Scientist: The target is the ferrichrome receptor FcuA from Enterobacteriaceae: MARFYAVLGAEYDIKPVEGLTATARVNHTGSQYADAANTKKLDSYTTLDLGVRYRMRLNADGNEMVWRAGVTNVTNEKYWSGVDDSGTYLSVGDPRTVRVSMSYDF

The starting minibinder is: GKKRLSFALRFTDDGTFALAVTYEKGNEIVLEVKVKVKDANAARVVKASFSLLARVIDDDEDSVEEDIEDFVREVQ

The two are predicted to dock like this:
């Protein structure tokens, strides 16, 4: 059975600094039965993610670098993220996580 | 084709630190390196990652893959 999933996100461009954007995202995942007999139920959960993104162009040739830093699951919600086909093995949802990434296009 | 070098660092509340380095060419992932970094190796791996980025920015097109191969050897 498919779990219901909803995402609400917002971004805010920080005008004094070109290319800098603050981000927020609320993620909701609905409940799901863990087994085919519908005798176990995974609770719904809601997580909050906060972050920033900084986009910079290194030259006129289109080389672009994007930095991202943030925290997923800021409230450190505890949850089961999924279950295998047999209903036996539950996946533990990620705890509060700090993430930093960079991508460079060239 | 288009090329992209990506670095992703993750630090979880349980103290786990992980790094992923991805090189894509023409919408194909040519290399993906994932390391779980603990203890003394974390600083070395982070320094190697910044060094790789600096070399790739300065590289001509033919040198990038050699630099990535050198990075892989350095972090193993």
């Amino acid at each position: 059975m498919a779990r219901f999933y909803a995402v609400l996100g917002a971004e805010y461009d920080i005008k004094p600094v070109e290319g800098l954007t603050a981000t927020a995202r609320v993620n909701h995942t609905g409940s799901q039965y863990a087994d085919a007999a519908n005798t176990k139920k995974l609770d719904s959960y809601t997580t909050l993610d906060l972050g920033v993104r900084y986009r910079m162009r290194l030259n006129a040739d289109g080389n672009e670098m994007v930095w991202r830093a943030g925290v997923t699951n800021v409230t450190n919600e505890k949850y089961w993220s999924g279950v295998d086909d047999s209903g036996t093995y539950l996946s533990v949802g990620d705890p509060r996580t700090v993430r930093v990434s960079m991508s460079y296009d060239f | 084709g288009k090329k992209r070098l990506s670095f992703a660092l993750r630090f979880t509340d349980d103290g786990t630190f992980a790094l992923a380095v991805t090189y894509e060419k023409g919408n194909e992932i040519v290399l993906e390196v994932k390391v779980k970094v603990k203890d003394a190796n974390a600083a070395r791996v982070v320094k190697a990652s910044f060094s790789l980025l600096a070399r790739v920015i300065d590289d001509d097109e033919d040198s990038v893959e050699e630099d990535i191969e050198d990075f892989v050897r350095e972090v193993q």

Colleague: All structures and binding outcomes here are predictions from a modeled interface, not measurements.

Scientist: What does Phe7Gln/Tyr23Val/Val64Ile do to the binder?

Colleague: It is expected to be a much weaker binder than the start. Originally, Phe7 in the binder's first strand lies against target Met102, while binder Tyr23 and Val64 meet target Phe106. The mutant has no reliable placement, so lost hydrophobic contact is only a plausible explanation.

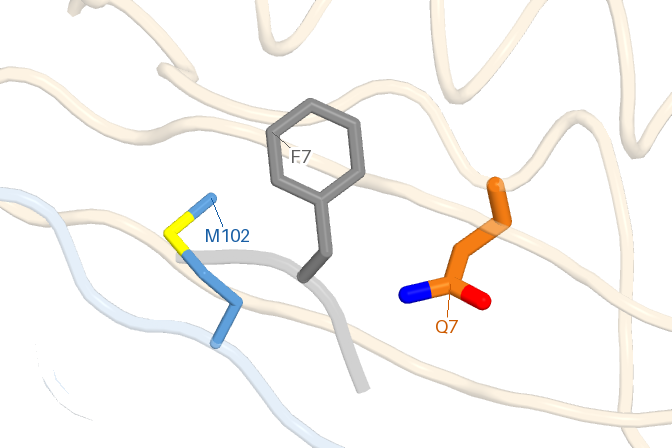
Phe7Gln overlaid on the starting pose near target Met102, with the old side chain gray, the new orange and the target blue. Here and below, any dashes link polar atoms that lie close in one sampled model; the text follows the consensus of the predictions, so the two can differ.

Scientist: What about Arg4Lys/Leu5Ile/Phe7Val/Leu53Asn?

Colleague: Expect a far weaker binder again, with no dependable pose. In the start, Arg4 forms a salt bridge with target Asp105, and Leu53, on the binder's first helix, covers target Met65, Met102 and Tyr104. Polar asparagine probably suits that greasy patch poorly.

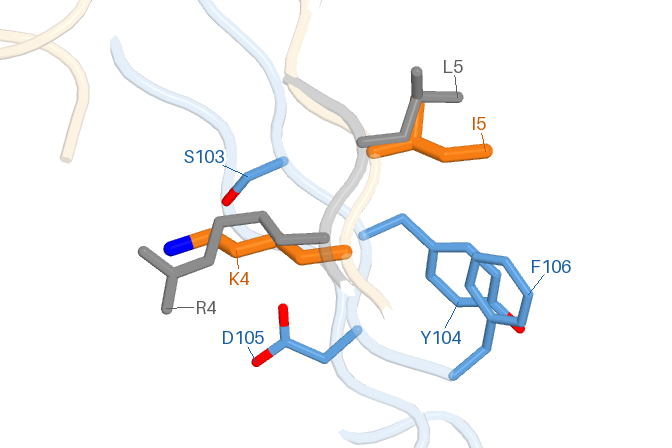
Arg4Lys/Leu5Ile beside target Ser103 through Phe106.

Scientist: And Lys3Tyr/Phe11Leu/Glu61Pro?

Colleague: This is expected to be a stronger binder and becomes the current lead. Binder Tyr3 keeps lysine's contacts with target Phe106, which gains packing from Pro61 in the binder's second helix and a backbone hydrogen bond from binder Lys2. Enclosing that ring may outweigh the losses: position 11 stops packing against target Val98, and binder Asp13 loses its backbone bond and packing with target Arg96.

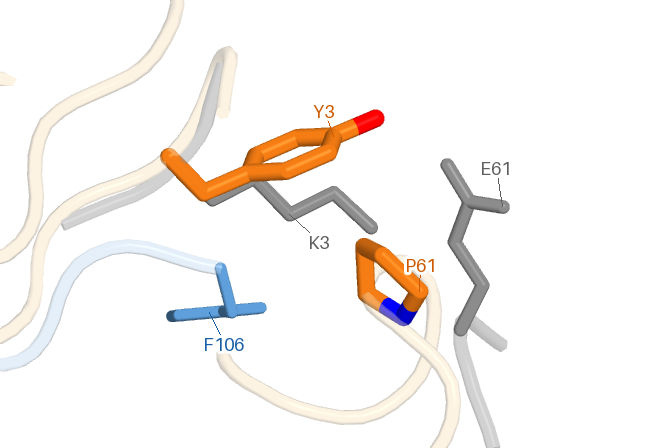
Lys3Tyr/Glu61Pro around target Phe106.

Scientist: How does Ser6Asp/Phe7Leu/Thr12Asn compare with the current lead?

Colleague: It is predicted to bind more weakly. Asp6 and Asn12 add hydrogen bonds to target Ser103 and Thr97, and Leu7 preserves the contacts with target Met102, though binder Arg4 slips off target Ser103. These contacts don't readily explain the decline.

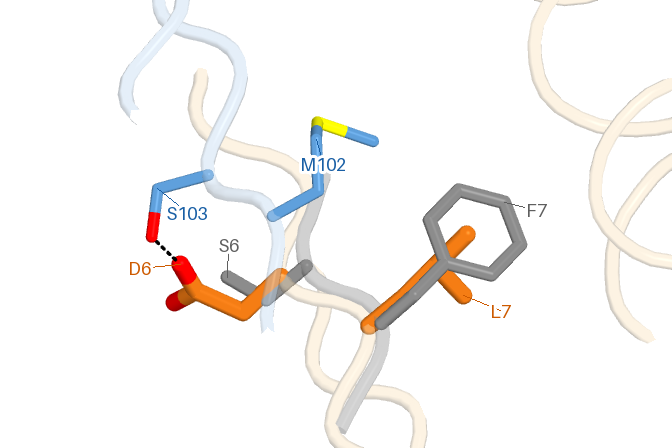
Ser6Asp/Phe7Leu beside target Met102 and Ser103.

Scientist: What happens with Tyr3Phe/Leu5Glu/Leu53Val/Pro61Tyr?

Colleague: A much weaker binder is expected, and its position is uncertain. In the current lead, Leu5 pairs its backbone with target Tyr104, which binder Leu53 also touches. Adding a charge there while shortening the helix side chain could disrupt hydrophobic packing.

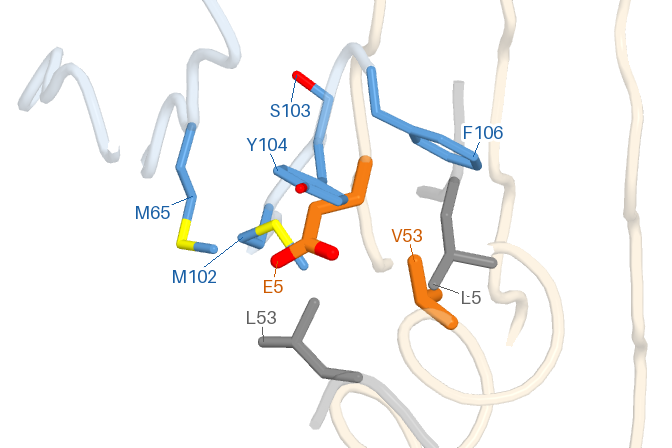
Leu5Glu/Leu53Val overlaid on the current lead's pose near target Met65, Met102 and Tyr104.

Scientist: And Thr12Ser/Phe50Trp/Val56Phe?

Colleague: Predicted binding is far weaker. Ser12 gains a hydrogen bond to target Thr97, but Phe56 loses valine's contacts with target Tyr104 and Phe106, and Trp50 finds no lasting partner. Binder Leu53 also leaves target Met65, suggesting that the larger rings keep the helix from seating.

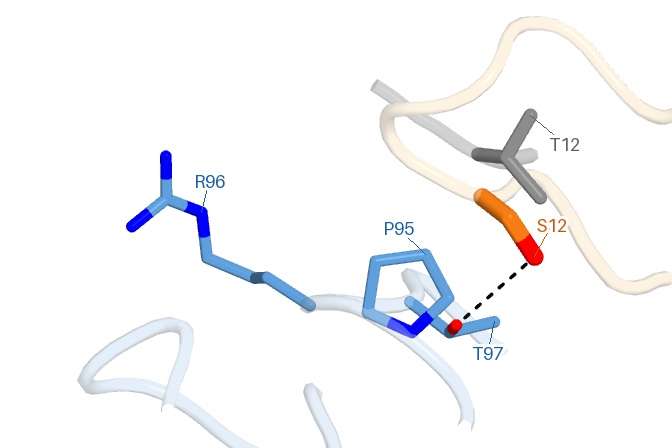
Thr12Ser beside target Pro95, Arg96 and Thr97.

Scientist: What about Ala8Ile/Leu9Ala/Leu11Met/Pro61Tyr?

Colleague: That mutant is expected to be a weaker binder. Ile8 gains packing against target Arg99 and Ser101, the backbone bonds to target Val100 and Val98 survive, and Tyr61 still meets target Phe106. The contacts leave the loss unexplained.

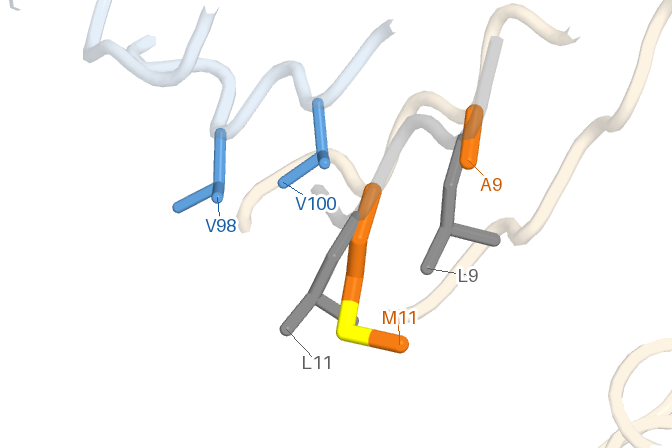
Leu9Ala/Leu11Met opposite target Val100 and Val98.

Scientist: How does Gly1Pro/Thr12Asn/Ile57Val fare?

Colleague: It is expected to bind about as well as the current lead, which stays. Pro1 settles against target Asp105, while the shorter Val57 keeps target Tyr104 but loses target Leu58. Binder Asp13 also loses its salt bridge to target Arg96, so gains and losses may cancel.

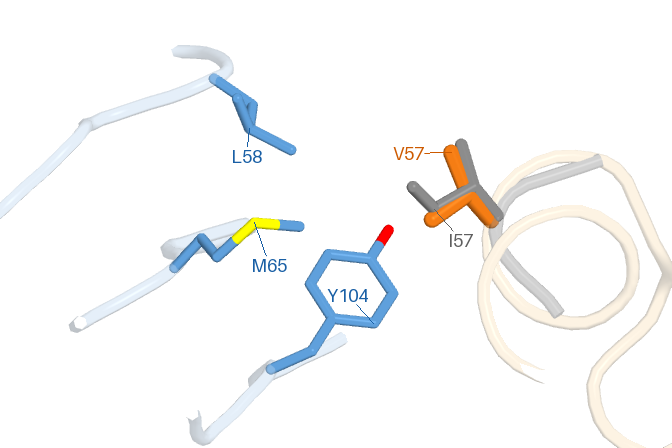
Ile57Val near target Leu58, Met65 and Tyr104.

Scientist: And Gly1Pro/Ser6Asp/Phe7Leu/Arg10Ile?

Colleague: The prediction is a stronger binder, and all four edits pass into the current lead. Arg10 held a positive charge near target Arg99. Now Ile10 rests against that arginine and Asp6 forms a salt bridge with it. Binder Ala8 packs there too, Pro1 meets target Asp105, and binder Asp13 regains its backbone bond to target Arg96. The other three edits appeared earlier in mutants that brought no gain, so relief of repulsion by Arg10Ile is a reasonable inference, though no mutant isolates it.

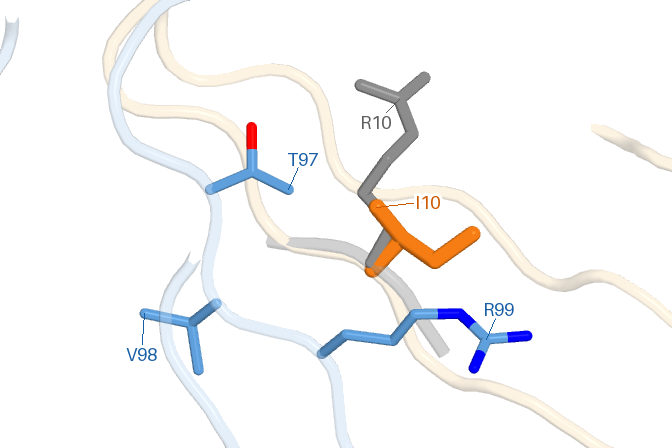
Arg10Ile beside target Thr97, Val98 and Arg99.

Scientist: What does Val45Ile/Leu53Ile/Ile57Val do?

Colleague: Expected binding is essentially unchanged, so the current lead stays. Position 45 remains off the interface, Ile53 keeps target Trp67 and Met102 while losing target Met65, and Val57 still reaches target Tyr104. These conservative swaps seem tolerated, even though binder Asp6 loses its salt bridge.

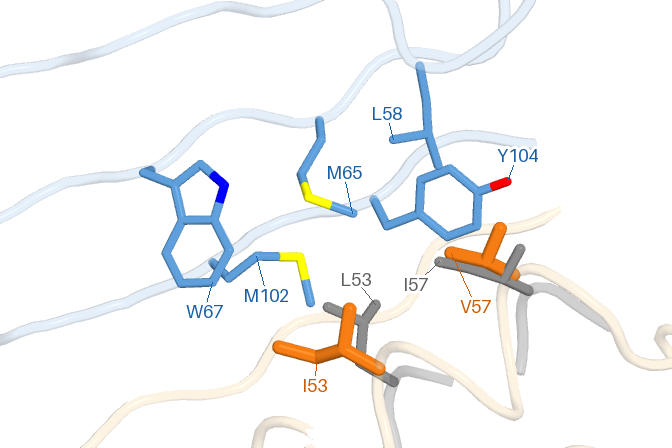
Leu53Ile/Ile57Val near target Met65, Trp67, Met102 and Tyr104.

Scientist: What about Ala8Gln/Thr12His/Ile57Val?

Colleague: Here a weaker binder is expected. Gln8 hydrogen-bonds to target Arg99, but binder Asp6 loses its bridge to that residue, and binder Asp13 stops packing against target Arg96. The previous mutant lost the same bridge without evident cost, so that alone is an unlikely cause.

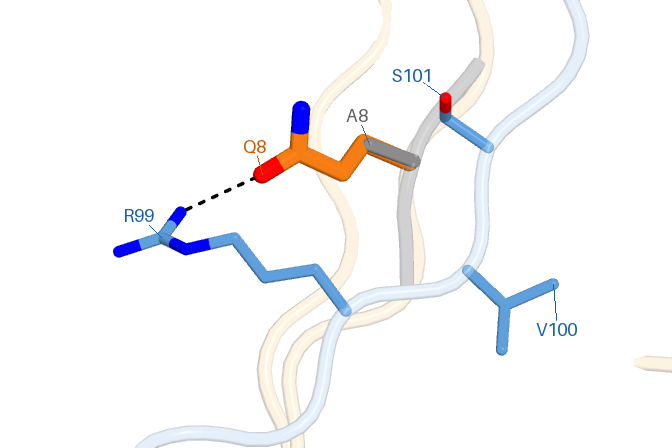
Ala8Gln beside target Arg99, Val100 and Ser101.

Scientist: And Arg4Pro/Leu5Ile/Leu11Ile/Asp13Glu?

Colleague: It is predicted to be a far weaker binder, with no trustworthy pose. Proline cannot reproduce Arg4's salt bridge to target Asp105 and tends to distort strands. Glutamate might also overreach where Asp13, in a binder loop, fits against target Asn76, Pro95 and Arg96.

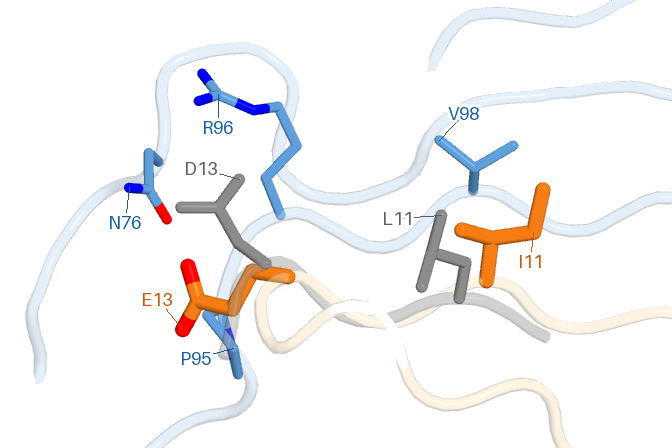
Leu11Ile/Asp13Glu overlaid on the current lead's pose near target Asn76, Pro95, Arg96 and Val98.

Scientist: How about Arg4Ala/Phe50His/Pro61Lys?

Colleague: Modeled binding weakens. Ala4 gives up the salt bridge to target Asp105, and His50 loses phenylalanine's contact with target Trp67. Lys61 still touches target Phe106, but binder Tyr23 no longer does. Lost charge pairing and lost aromatic packing could both contribute.

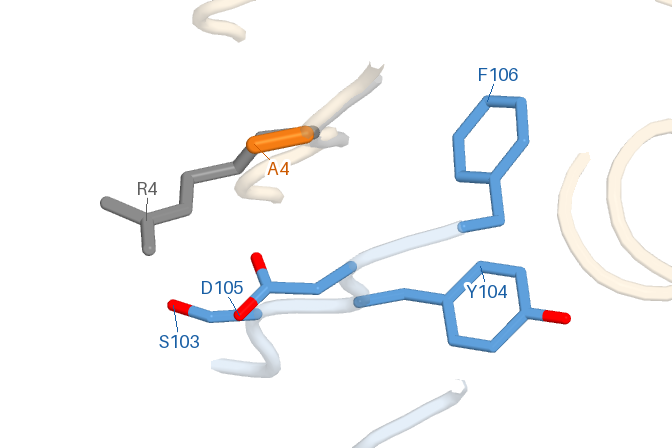
Arg4Ala beside target Ser103 through Phe106.

Scientist: What happens with Leu5Arg/Thr12Val/Asp13Ser/Leu53Arg?

Colleague: Expect a much weaker binder that cannot be placed reliably. Ser13 removes the charge that paired with target Arg96, while Arg53 puts a charge where leucine met target Met65, Trp67 and Met102. Either could be costly.

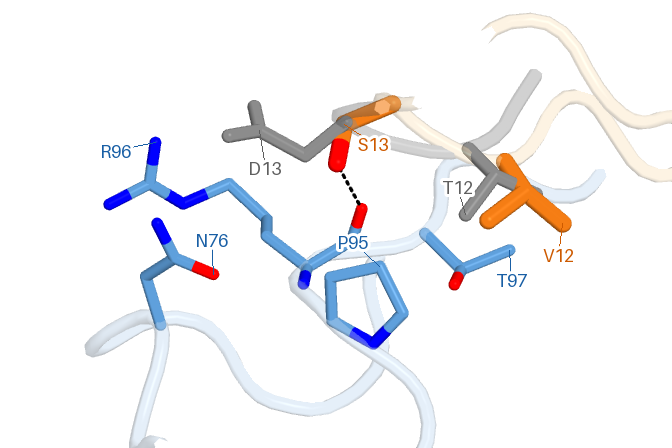
Thr12Val/Asp13Ser overlaid on the current lead's pose near target Asn76, Pro95, Arg96 and Thr97.

Scientist: And Leu7Asn/Phe50Asp/Leu53Tyr?

Colleague: This mutant is expected to bind far more weakly, and its pose is unresolved. Leu7 paired with target Met102, while Phe50 and Leu53 lay against target Trp67. More polar side chains probably match that hydrophobic face badly.

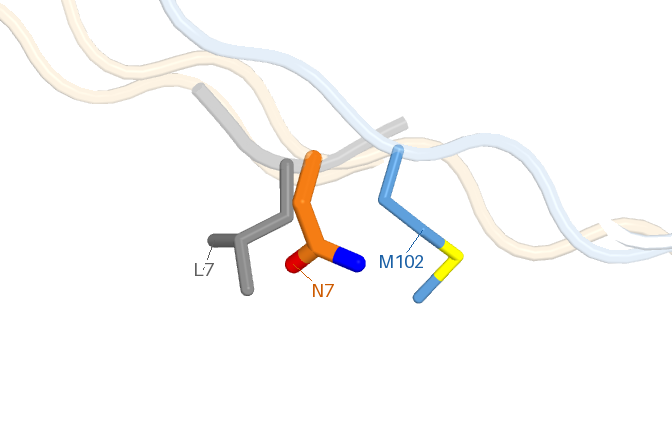
Leu7Asn beside target Met102.

Scientist: What about Tyr3Met/Leu7Ala/Leu53Met/Val64Thr?

Colleague: A far weaker binder is predicted. Met3 and Ala7 retain their backbone bonds to target Phe106 and Met102, but Met53 loses leucine's contacts with target Met65 and Trp67. Strand pairing alone appears insufficient without well-fitted side chains around it.

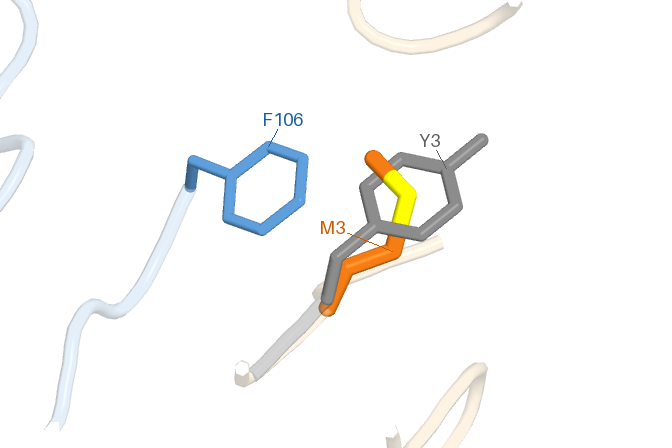
Tyr3Met beside target Phe106.

Scientist: How does Leu7Thr/Leu9Glu/Phe50Tyr/Ile57Leu fare?

Colleague: It is expected to be a much weaker binder, with no convincing placement. Leu7 and Leu9 paired with target Met102 and Val100. Strand side chains alternate faces, so threonine and glutamate would probably both point toward the hydrophobic side, where shedding water is costly.

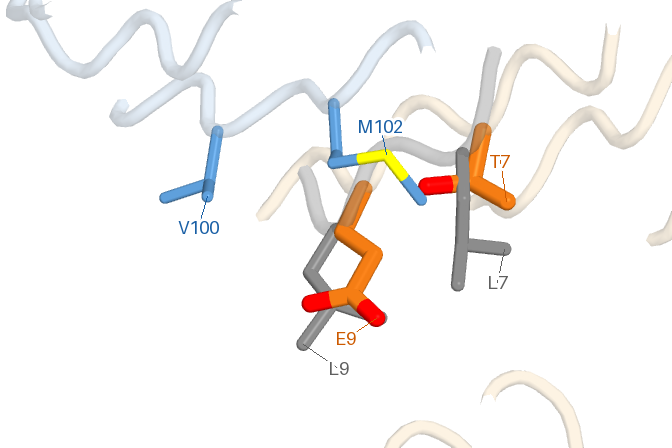
Leu7Thr/Leu9Glu beside target Met102 and Val100.

Scientist: Which design is best overall?

Colleague: The one combining Lys3Tyr/Phe11Leu/Glu61Pro with Gly1Pro/Ser6Asp/Phe7Leu/Arg10Ile. It is expected to be a much stronger binder than the start, with a confidently modeled interface: PKYRLDLALILTDDGTFALAVTYEKGNEIVLEVKVKVKDANAARVVKASFSLLARVIDDDPDSVEEDIEDFVREVQ

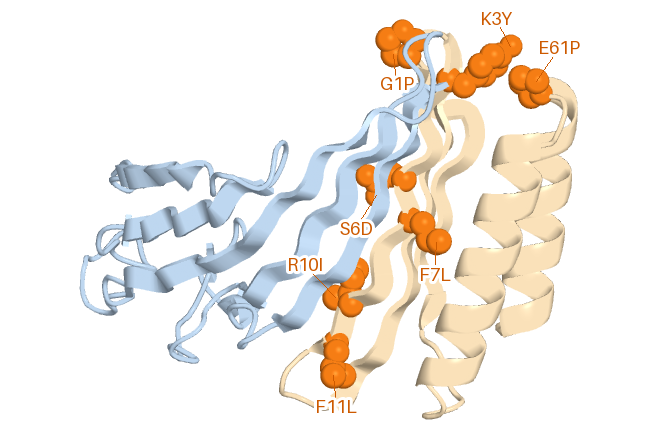
The final complex, with the target pale blue, the binder pale orange and side chains that differ from the start as orange spheres.

Scientist: What does this target want from a binder?

Colleague: The predictions favor a strand whose positions 3, 5, 7, 9 and 11 pair backbones with target Phe106, Tyr104, Met102, Val100 and Val98. They favor complementary charges along it: binder Arg4 by target Asp105, binder Asp13 by target Arg96, and binder Asp6 with uncharged Ile10 by target Arg99.

They also favor fitted hydrophobic cover: binder Phe50 and leucine or isoleucine at 53 over target Trp67, binder Val56 and isoleucine or valine at 57 over target Tyr104, and binder Tyr3, Tyr23 and Pro61 around target Phe106. Because edits came in groups, each preference is an inference. In the binder, the predictions argue against small or polar side chains at 7, charges at 5, 9, 50 or 53, larger rings at 50 and 56, and proline within the pairing strand.